# Editing a minibinder against ferrous iron transport protein A

The binder covers an exposed β-strand of Campylobacter ferrous iron transport protein A, together with the neighbouring strands and helices. This surface offers backbone groups for hydrogen bonding, a hydrophobic patch of cysteine, leucine and methionine, and a charged rim rich in arginine. All structures and changes in binding described here are computed rather than measured.

Target sequence: MTLDLLENGQMAKILNFNVTERLLERFFSLGLSKFKTIKKIESSLGSSTILIECNRMCLMLRYDEAKSIEVERI

Starting binder, 87 residues: QIRVKREKLPVIVEKIAKYTLRVTNLDTGETVDLTVPKDAREDDPAVLLDDPDYHITAWIDENNDLILRIKRKSTGWTIELLFPLNQ

Folding the sequences together gives this model.
Amino acid sequence: MTLDLLENGQMAKILNFNVTERLLERFFSLGLSKFKTIKKIESSLGSSTILIECNRMCLMLRYDEAKSIEVERI
Amino acid sequence: QIRVKREKLPVIVEKIAKYTLRVTNLDTGETVDLTVPKDAREDDPAVLLDDPDYHITAWIDENNDLILRIKRKSTGWTIELLFPLNQ
Repeated sequence: MTLDLLENGQMAKILNFNVTERLLERFFSLGLSKFKTIKKIESSLGSSTILIECNRMCLMLRYDEAKSIEVERI
Repeated sequence: QIRVKREKLPVIVEKIAKYTLRVTNLDTGETVDLTVPKDAREDDPAVLLDDPDYHITAWIDENNDLILRIKRKSTGWTIELLFPLNQ
């Protein structure tokens, strides 16, 4: 499943990123990588963005970015 | 206008102009307006605020979206918010 399908409060493990190398590099610099556990916090801006938490970092993703991140619910 | 509230970082952020963000500290009630330089980029981000409690940086990403990073120094918690410039 993709990250955009998570419900608020659900946790998941990242399986793969289907994004540009530039965006992948940004994610790595923030500590976001394959097999990390993330938690969906909320959707905002009329569901155009999704806030996730990983470790001590919260990251706001665009909906199209979230659709490009494969996850497995925990 | 985009409002984001986060329990671990008790601030409200509102985009009040194309390149200007209004940040309200919920603990103190203080409000500050921060303008992001149009030439700020991820490899050279603008430092908009750096006080004993908070470090705030911002830049324009490759998608022409405004990125705001707020770090709370006491806890090390970081939040990175996105404000579409095309919306």

The binder's eighth strand pairs with the target's strand through backbone hydrogen bonds, from binder Thr78 to target Arg56 and Cys58, and from binder Glu80 to target Cys58 and Met60. Binder Trp77, Ile79, Leu81 and Leu82 pack along this seam. Around it, binder Arg6, Glu62, Asp65 and Glu80 form salt bridges with target Glu53, Arg22, Arg62 and Arg26, respectively.

Each variant is made from, and compared with, the best design so far, called the incumbent.

## 1. P10G

The P10G variant is predicted to leave the binder better able to bind the target. Position 10 lies in the binder's second strand, and neither proline nor glycine makes lasting contact with the target. Elsewhere, binder Trp77 gains packing against target Met57. Proline restricts the backbone and lacks an amide hydrogen, so removing it may let the strand settle differently, although the contacts do not establish this. The variant becomes the incumbent.

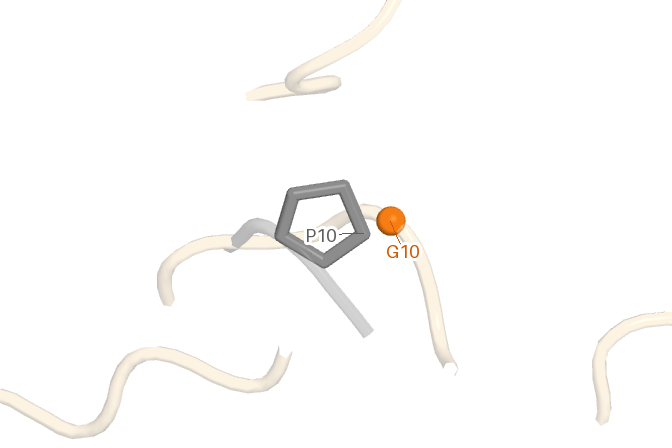
The P10G site, with no target residue near enough to draw; close-ups show the old side chain in gray, the new in orange and target residues in blue. Dashes in these pictures mark polar contacts in a single prediction; the text follows the consensus of the predictions, so the two can differ.

## 2. L82I

Predicted binding after L82I is about the same. On the binder's pairing strand, isoleucine rests against target Met60 and Arg62 just as leucine does. Binder Trp77 gains contact with target Cys58, while binder Asp65 loses its packing against target Arg62. The site seems to accept either of these equally sized hydrophobic side chains. The incumbent keeps Leu82.

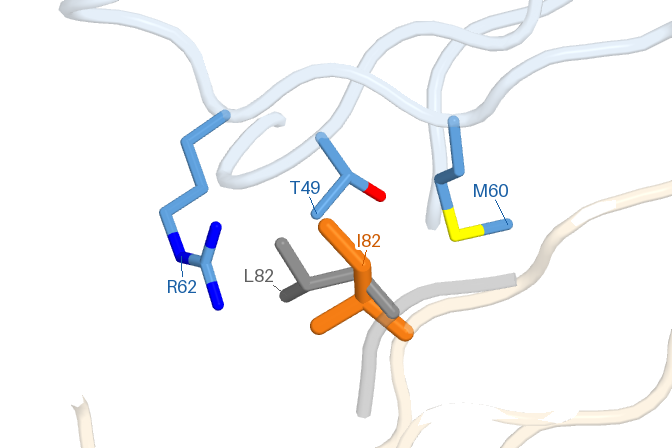
L82I beside target Thr49, Met60 and Arg62.

## 3. R3N

R3N is worth a look, because it is predicted to impair binding. Neither residue at this position in the binder's first strand holds a contact with the target, yet binder Leu82 loses its packing against target Met60. Asparagine generally suits strands less well than arginine, so an indirect effect through the fold is possible. Arg3 stays.

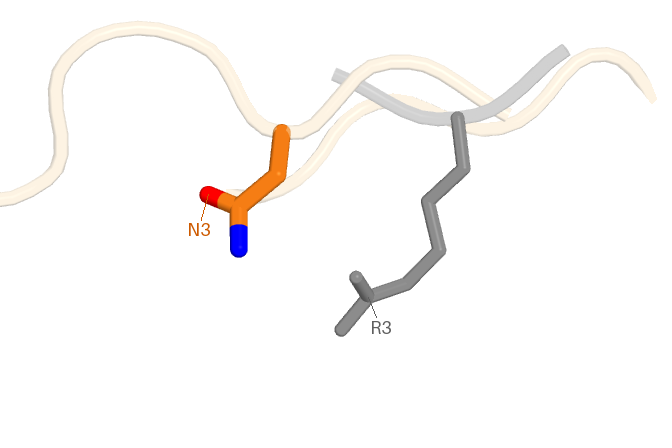
R3N, with the old binder laid onto the new pose and no target residue close enough to draw.

## 4. W77L+L82Y

The W77L+L82Y variant is expected to be far less able to bind the target. In the incumbent, Trp77 lies against target Glu53, Asn55, Arg56 and Met57, while Leu82 meets target Met60 and Arg62 at the other end of the pairing strand. The variant cannot be placed reliably on the target, so its contacts are unknown. Leucine may cover too little surface, or tyrosine may crowd its site, but the effects cannot be separated. Neither edit is kept.

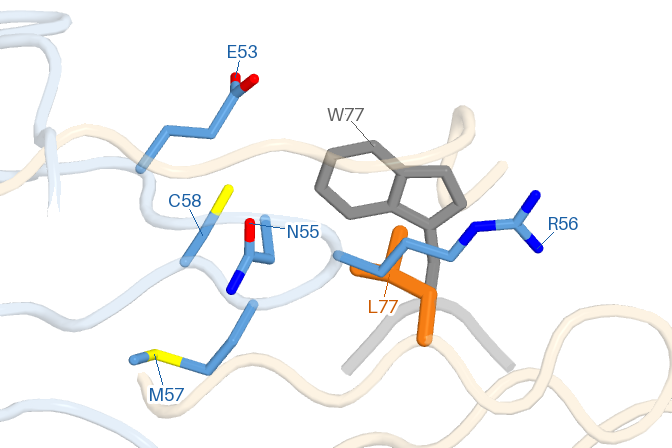
W77L, laid onto the earlier design's pose, with target Glu53, Asn55, Arg56, Met57 and Cys58.

## 5. L81Y+L82E

Modelled binding after L81Y+L82E is much weaker. Both binder leucines originally touch target Met60, and Leu82 also touches target Arg62. No dependable arrangement of the new complex emerges. Glutamate could in principle pair with that arginine, but together the edits put bulk and charge beside a methionine that probably prefers compact nonpolar partners. The incumbent retains both leucines.

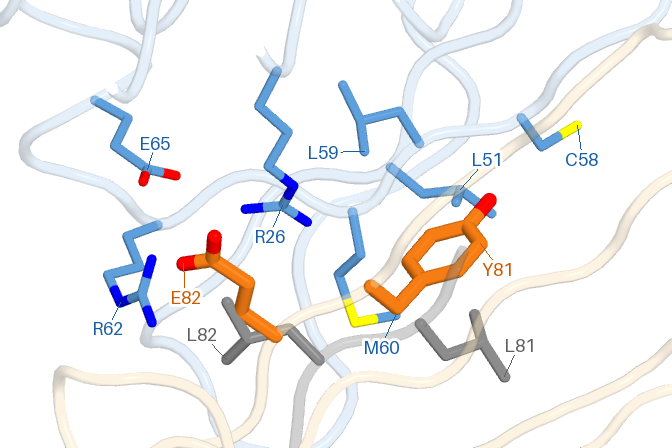
L81Y+L82E, laid onto the earlier design's pose, with target residues including Leu59, Met60, Arg62 and Glu65.

## 6. E80K

E80K merits attention, because it greatly impairs predicted binding. Lysine preserves the pairing strand's backbone hydrogen bonds to target Cys58 and Met60 and still touches target Leu30, but the salt bridge to target Arg26 disappears. Binder Asp61, Asn63 and Asp65 also lose contacts with target Arg62, while binder Pro84 gains one with target Thr49. The likely cause is the positive charge placed where the target's arginine favors a negative one. Glu80 stays.

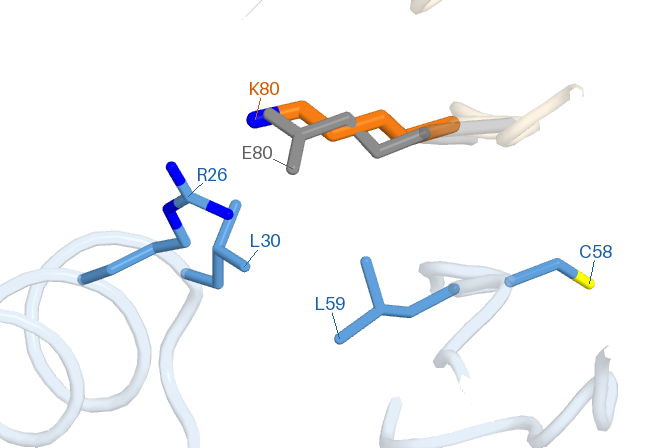
E80K among target Arg26, Leu30, Cys58 and Leu59.

## 7. D65E

The D65E variant is predicted to be less able to bind the target. Asp65, in the binder's seventh strand, both packs against target Arg62 and forms a salt bridge with it. Glutamate keeps only the bridge, and binder Trp77 loses contact with target Met57. Because the charge is unchanged, the extra methylene group presumably fits less well. The incumbent keeps Asp65.

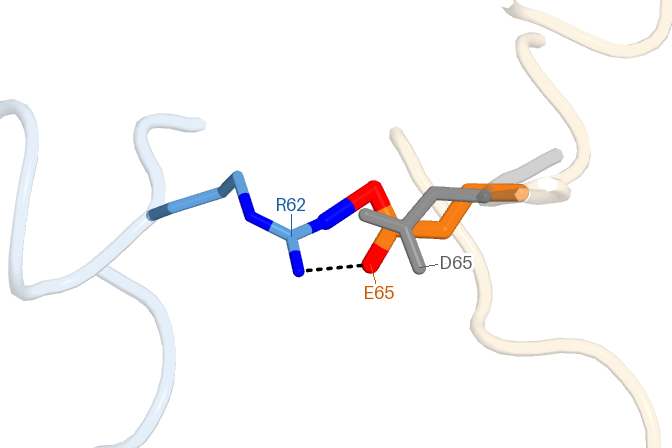
D65E next to target Arg62.

## 8. K15R+N63R

Computed binding after K15R+N63R is stronger. Position 15, in the binder's second strand, has no persistent target contact with either side chain. In a binder loop, Arg63 keeps the packing that asparagine makes against target Arg62 and adds a salt bridge to target Asp64. Binder Glu62 also gains packing against target Arg22.

The new bridge plausibly outweighs the cost of bringing two arginines close together, although neither edit is tested alone. Both are carried into the new incumbent.

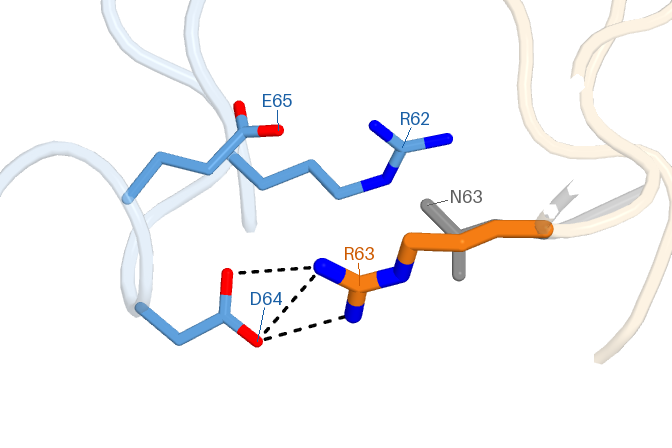
N63R with target Arg62, Asp64 and Glu65.

## 9. E62R+E80D

E62R+E80D is worth a look, because it is predicted to impair binding severely. At binder loop position 62, the salt bridge to target Arg22 gives way to a close approach of like charges. On the pairing strand, Asp80 retains glutamate's contacts, including the bridge to target Arg26. Binder Glu42 and Asp61 lose their bridges to target Arg22 and Arg62, respectively, while binder Arg69 gains contacts with target Ser29 and Leu30.

Repulsion at target Arg22 is a reasonable explanation, but the shorter acid may contribute too. Both edits are discarded.

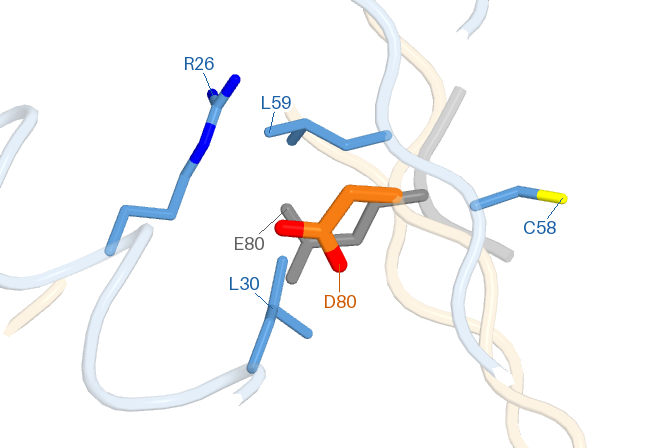
E80D among target Arg26, Leu30, Cys58 and Leu59.

## 10. E42N+I79Q

The E42N+I79Q variant is expected to leave the binder much less able to bind. Asparagine at binder loop position 42 gives up the salt bridge to target Arg22, and binder Glu62 loses its bridge to the same residue. On the pairing strand, Gln79 still touches target Cys58 and adds a hydrogen bond to its backbone. The lost charge pairing, the cost of partly burying a polar amide, or both could account for the decline. The incumbent is unchanged.

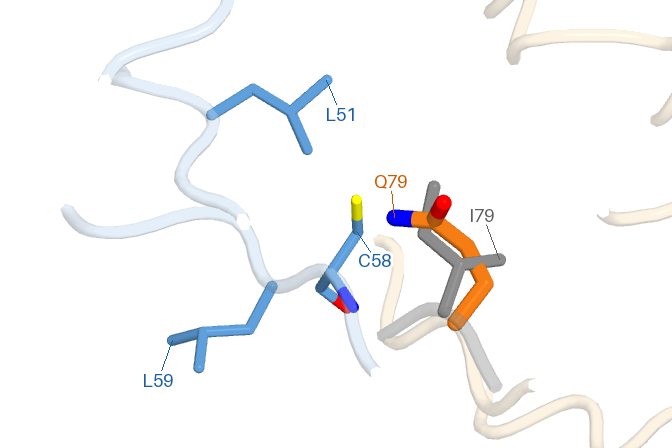
I79Q beside target Leu51, Cys58 and Leu59.

## 11. R63E

Predicted binding after R63E is far weaker. The binder's loop residue still lies against target Arg62 and no longer shares its charge, but it forms no salt bridge there and loses the one to target Asp64. This suggests that the aspartate, which would repel glutamate, governs the preferred charge at this position. Arg63 stays.

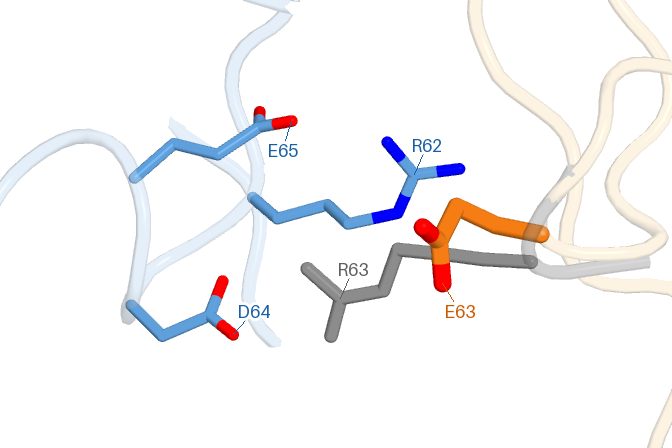
R63E with target Arg62, Asp64 and Glu65.

## 12. I79V

I79V merits attention, because it hardly moves predicted binding. Valine, like isoleucine, is β-branched and hydrophobic, and it maintains the pairing strand's contact with target Cys58. Binder Lys8 now touches that cysteine too, while binder Glu62 and Glu80 lose packing against target Arg22 and Leu30, respectively. Isoleucine's extra carbon appears dispensable, but with no clear gain the incumbent keeps Ile79.

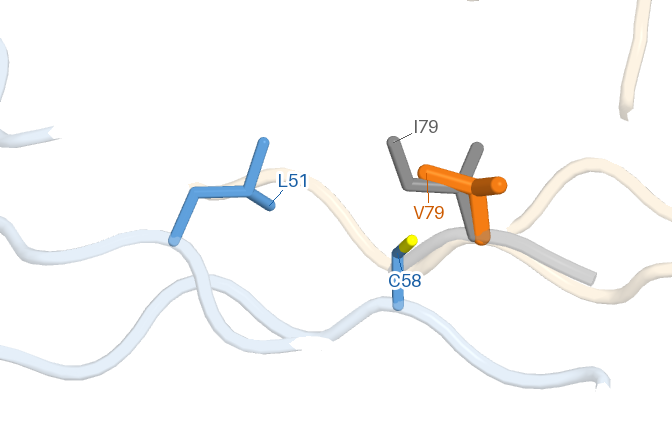
I79V beside target Leu51 and Cys58.

## 13. W77F

The W77F variant is computed to be less able to bind the target. From the pairing strand, tryptophan spans target Glu53, Asn55, Arg56, Met57 and Cys58, whereas phenylalanine reaches only Arg56 and Cys58. Binder Glu62 also loses packing against target Arg22. The broader indole ring probably covers this turn of the target better than a single ring can. Trp77 stays.

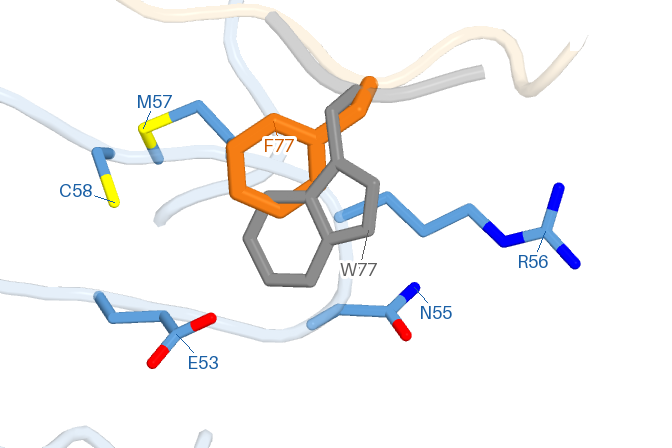
W77F against target Glu53, Asn55, Arg56, Met57 and Cys58.

## 14. E62N

Modelled binding after E62N is essentially the same. Asparagine in this binder loop still rests against target Arg22, though without glutamate's salt bridge. That bridge seems to add little, perhaps because binder Glu42 also pairs with the arginine. By inference, its loss alone is unlikely to explain the result for E62R+E80D. The incumbent retains Glu62.

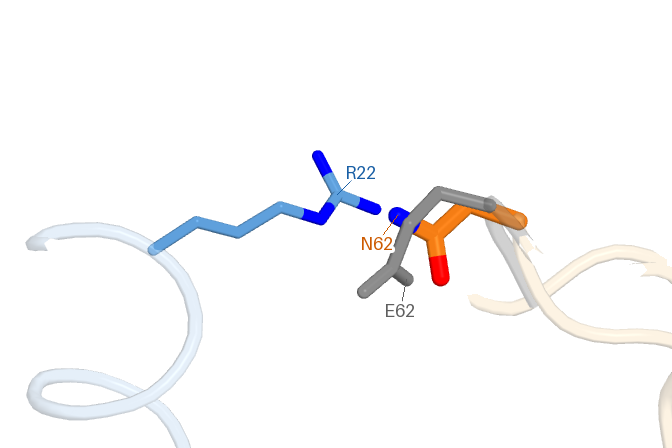
E62N next to target Arg22.

## 15. R69F

R69F is worth a look, because it is predicted to improve binding. Arg69, in the binder's seventh strand, only grazes target Leu30, and phenylalanine makes no consistent target contact. Elsewhere, binder Arg6 gains packing against target Ile41 and a salt bridge to target Glu53, while binder Glu62 and Trp77 lose packing against target Arg22 and Met57, respectively. The edited residue's own contacts do not explain the gain, which may reflect a shift in how the binder sits. This variant becomes the incumbent.

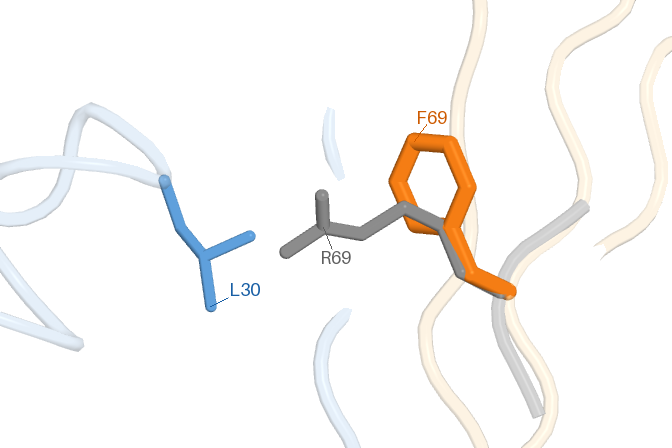
R69F with target Leu30.

## 16. L81P+L82P

The L81P+L82P variant is predicted to be far less able to bind the target. The binder's leucines cover target Met60, with Leu82 also meeting target Arg62, but the variant's placement is too uncertain to assign new contacts. Consecutive prolines remove backbone hydrogen bond donors as well as the leucine side chains, and probably distort the pairing strand. Neither edit is kept.

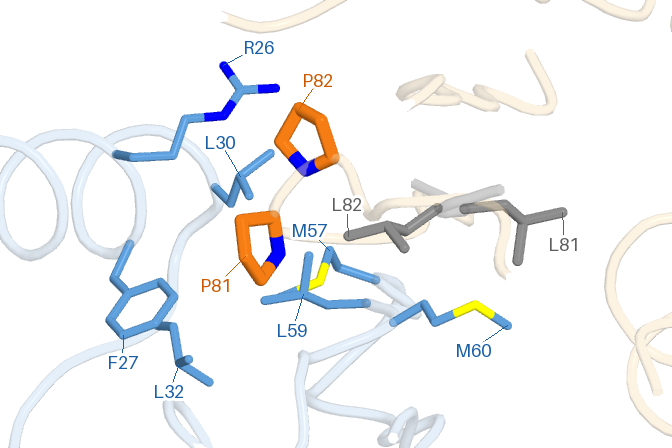
L81P+L82P, laid onto the earlier design's pose, with target residues including Arg26, Leu30, Leu59 and Met60.

## The resulting design

The best design carries P10G+K15R+N63R+R69F. It is predicted to bind far better than the starting binder, and its interface is modelled with confidence.

Final sequence: QIRVKREKLGVIVERIAKYTLRVTNLDTGETVDLTVPKDAREDDPAVLLDDPDYHITAWIDERNDLILFIKRKSTGWTIELLFPLNQ

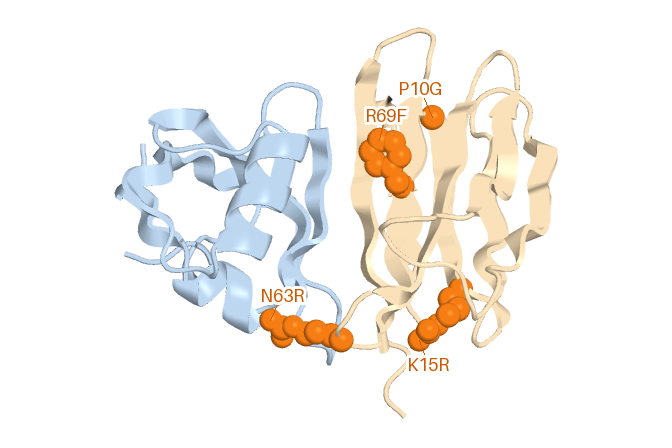
The whole final complex, with the target in pale blue, the binder in pale orange and side chains that differ from the start as orange spheres.

## What this target wants from a binder

The predictions favor an intact binder strand from Trp77 to Leu82, paired with the backbone of target Arg56, Cys58 and Met60. Along the binder, they favor tryptophan's broad ring at 77, isoleucine or valine at 79, and glutamate at 80, facing target Arg26. Leucine at 81 and leucine or isoleucine at 82 cover target Met60, although position 81 is never edited alone.

Around the rim, they favor charges matched to specific partners: binder Arg63 with target Asp64, and the short acid of binder Asp65 with target Arg62. The best model also pairs binder Asp61, Glu42 and Arg6 with target Arg62, Arg22 and Glu53, respectively. Binder position 62 tolerates neutral asparagine. Positions without lasting target contact matter as well, with binder Gly10, Phe69 and Arg3 each preferred to the alternative tried.

The predictions argue against reversing the charge at binder position 63 or 80, shrinking Trp77 or lengthening Asp65. With less certainty, because the evidence comes from combined edits, they also discourage a positive charge at binder position 62, loss of the acid at 42, a polar side chain at 79, and proline, tyrosine or a charged residue in the leucine pair that covers target Met60.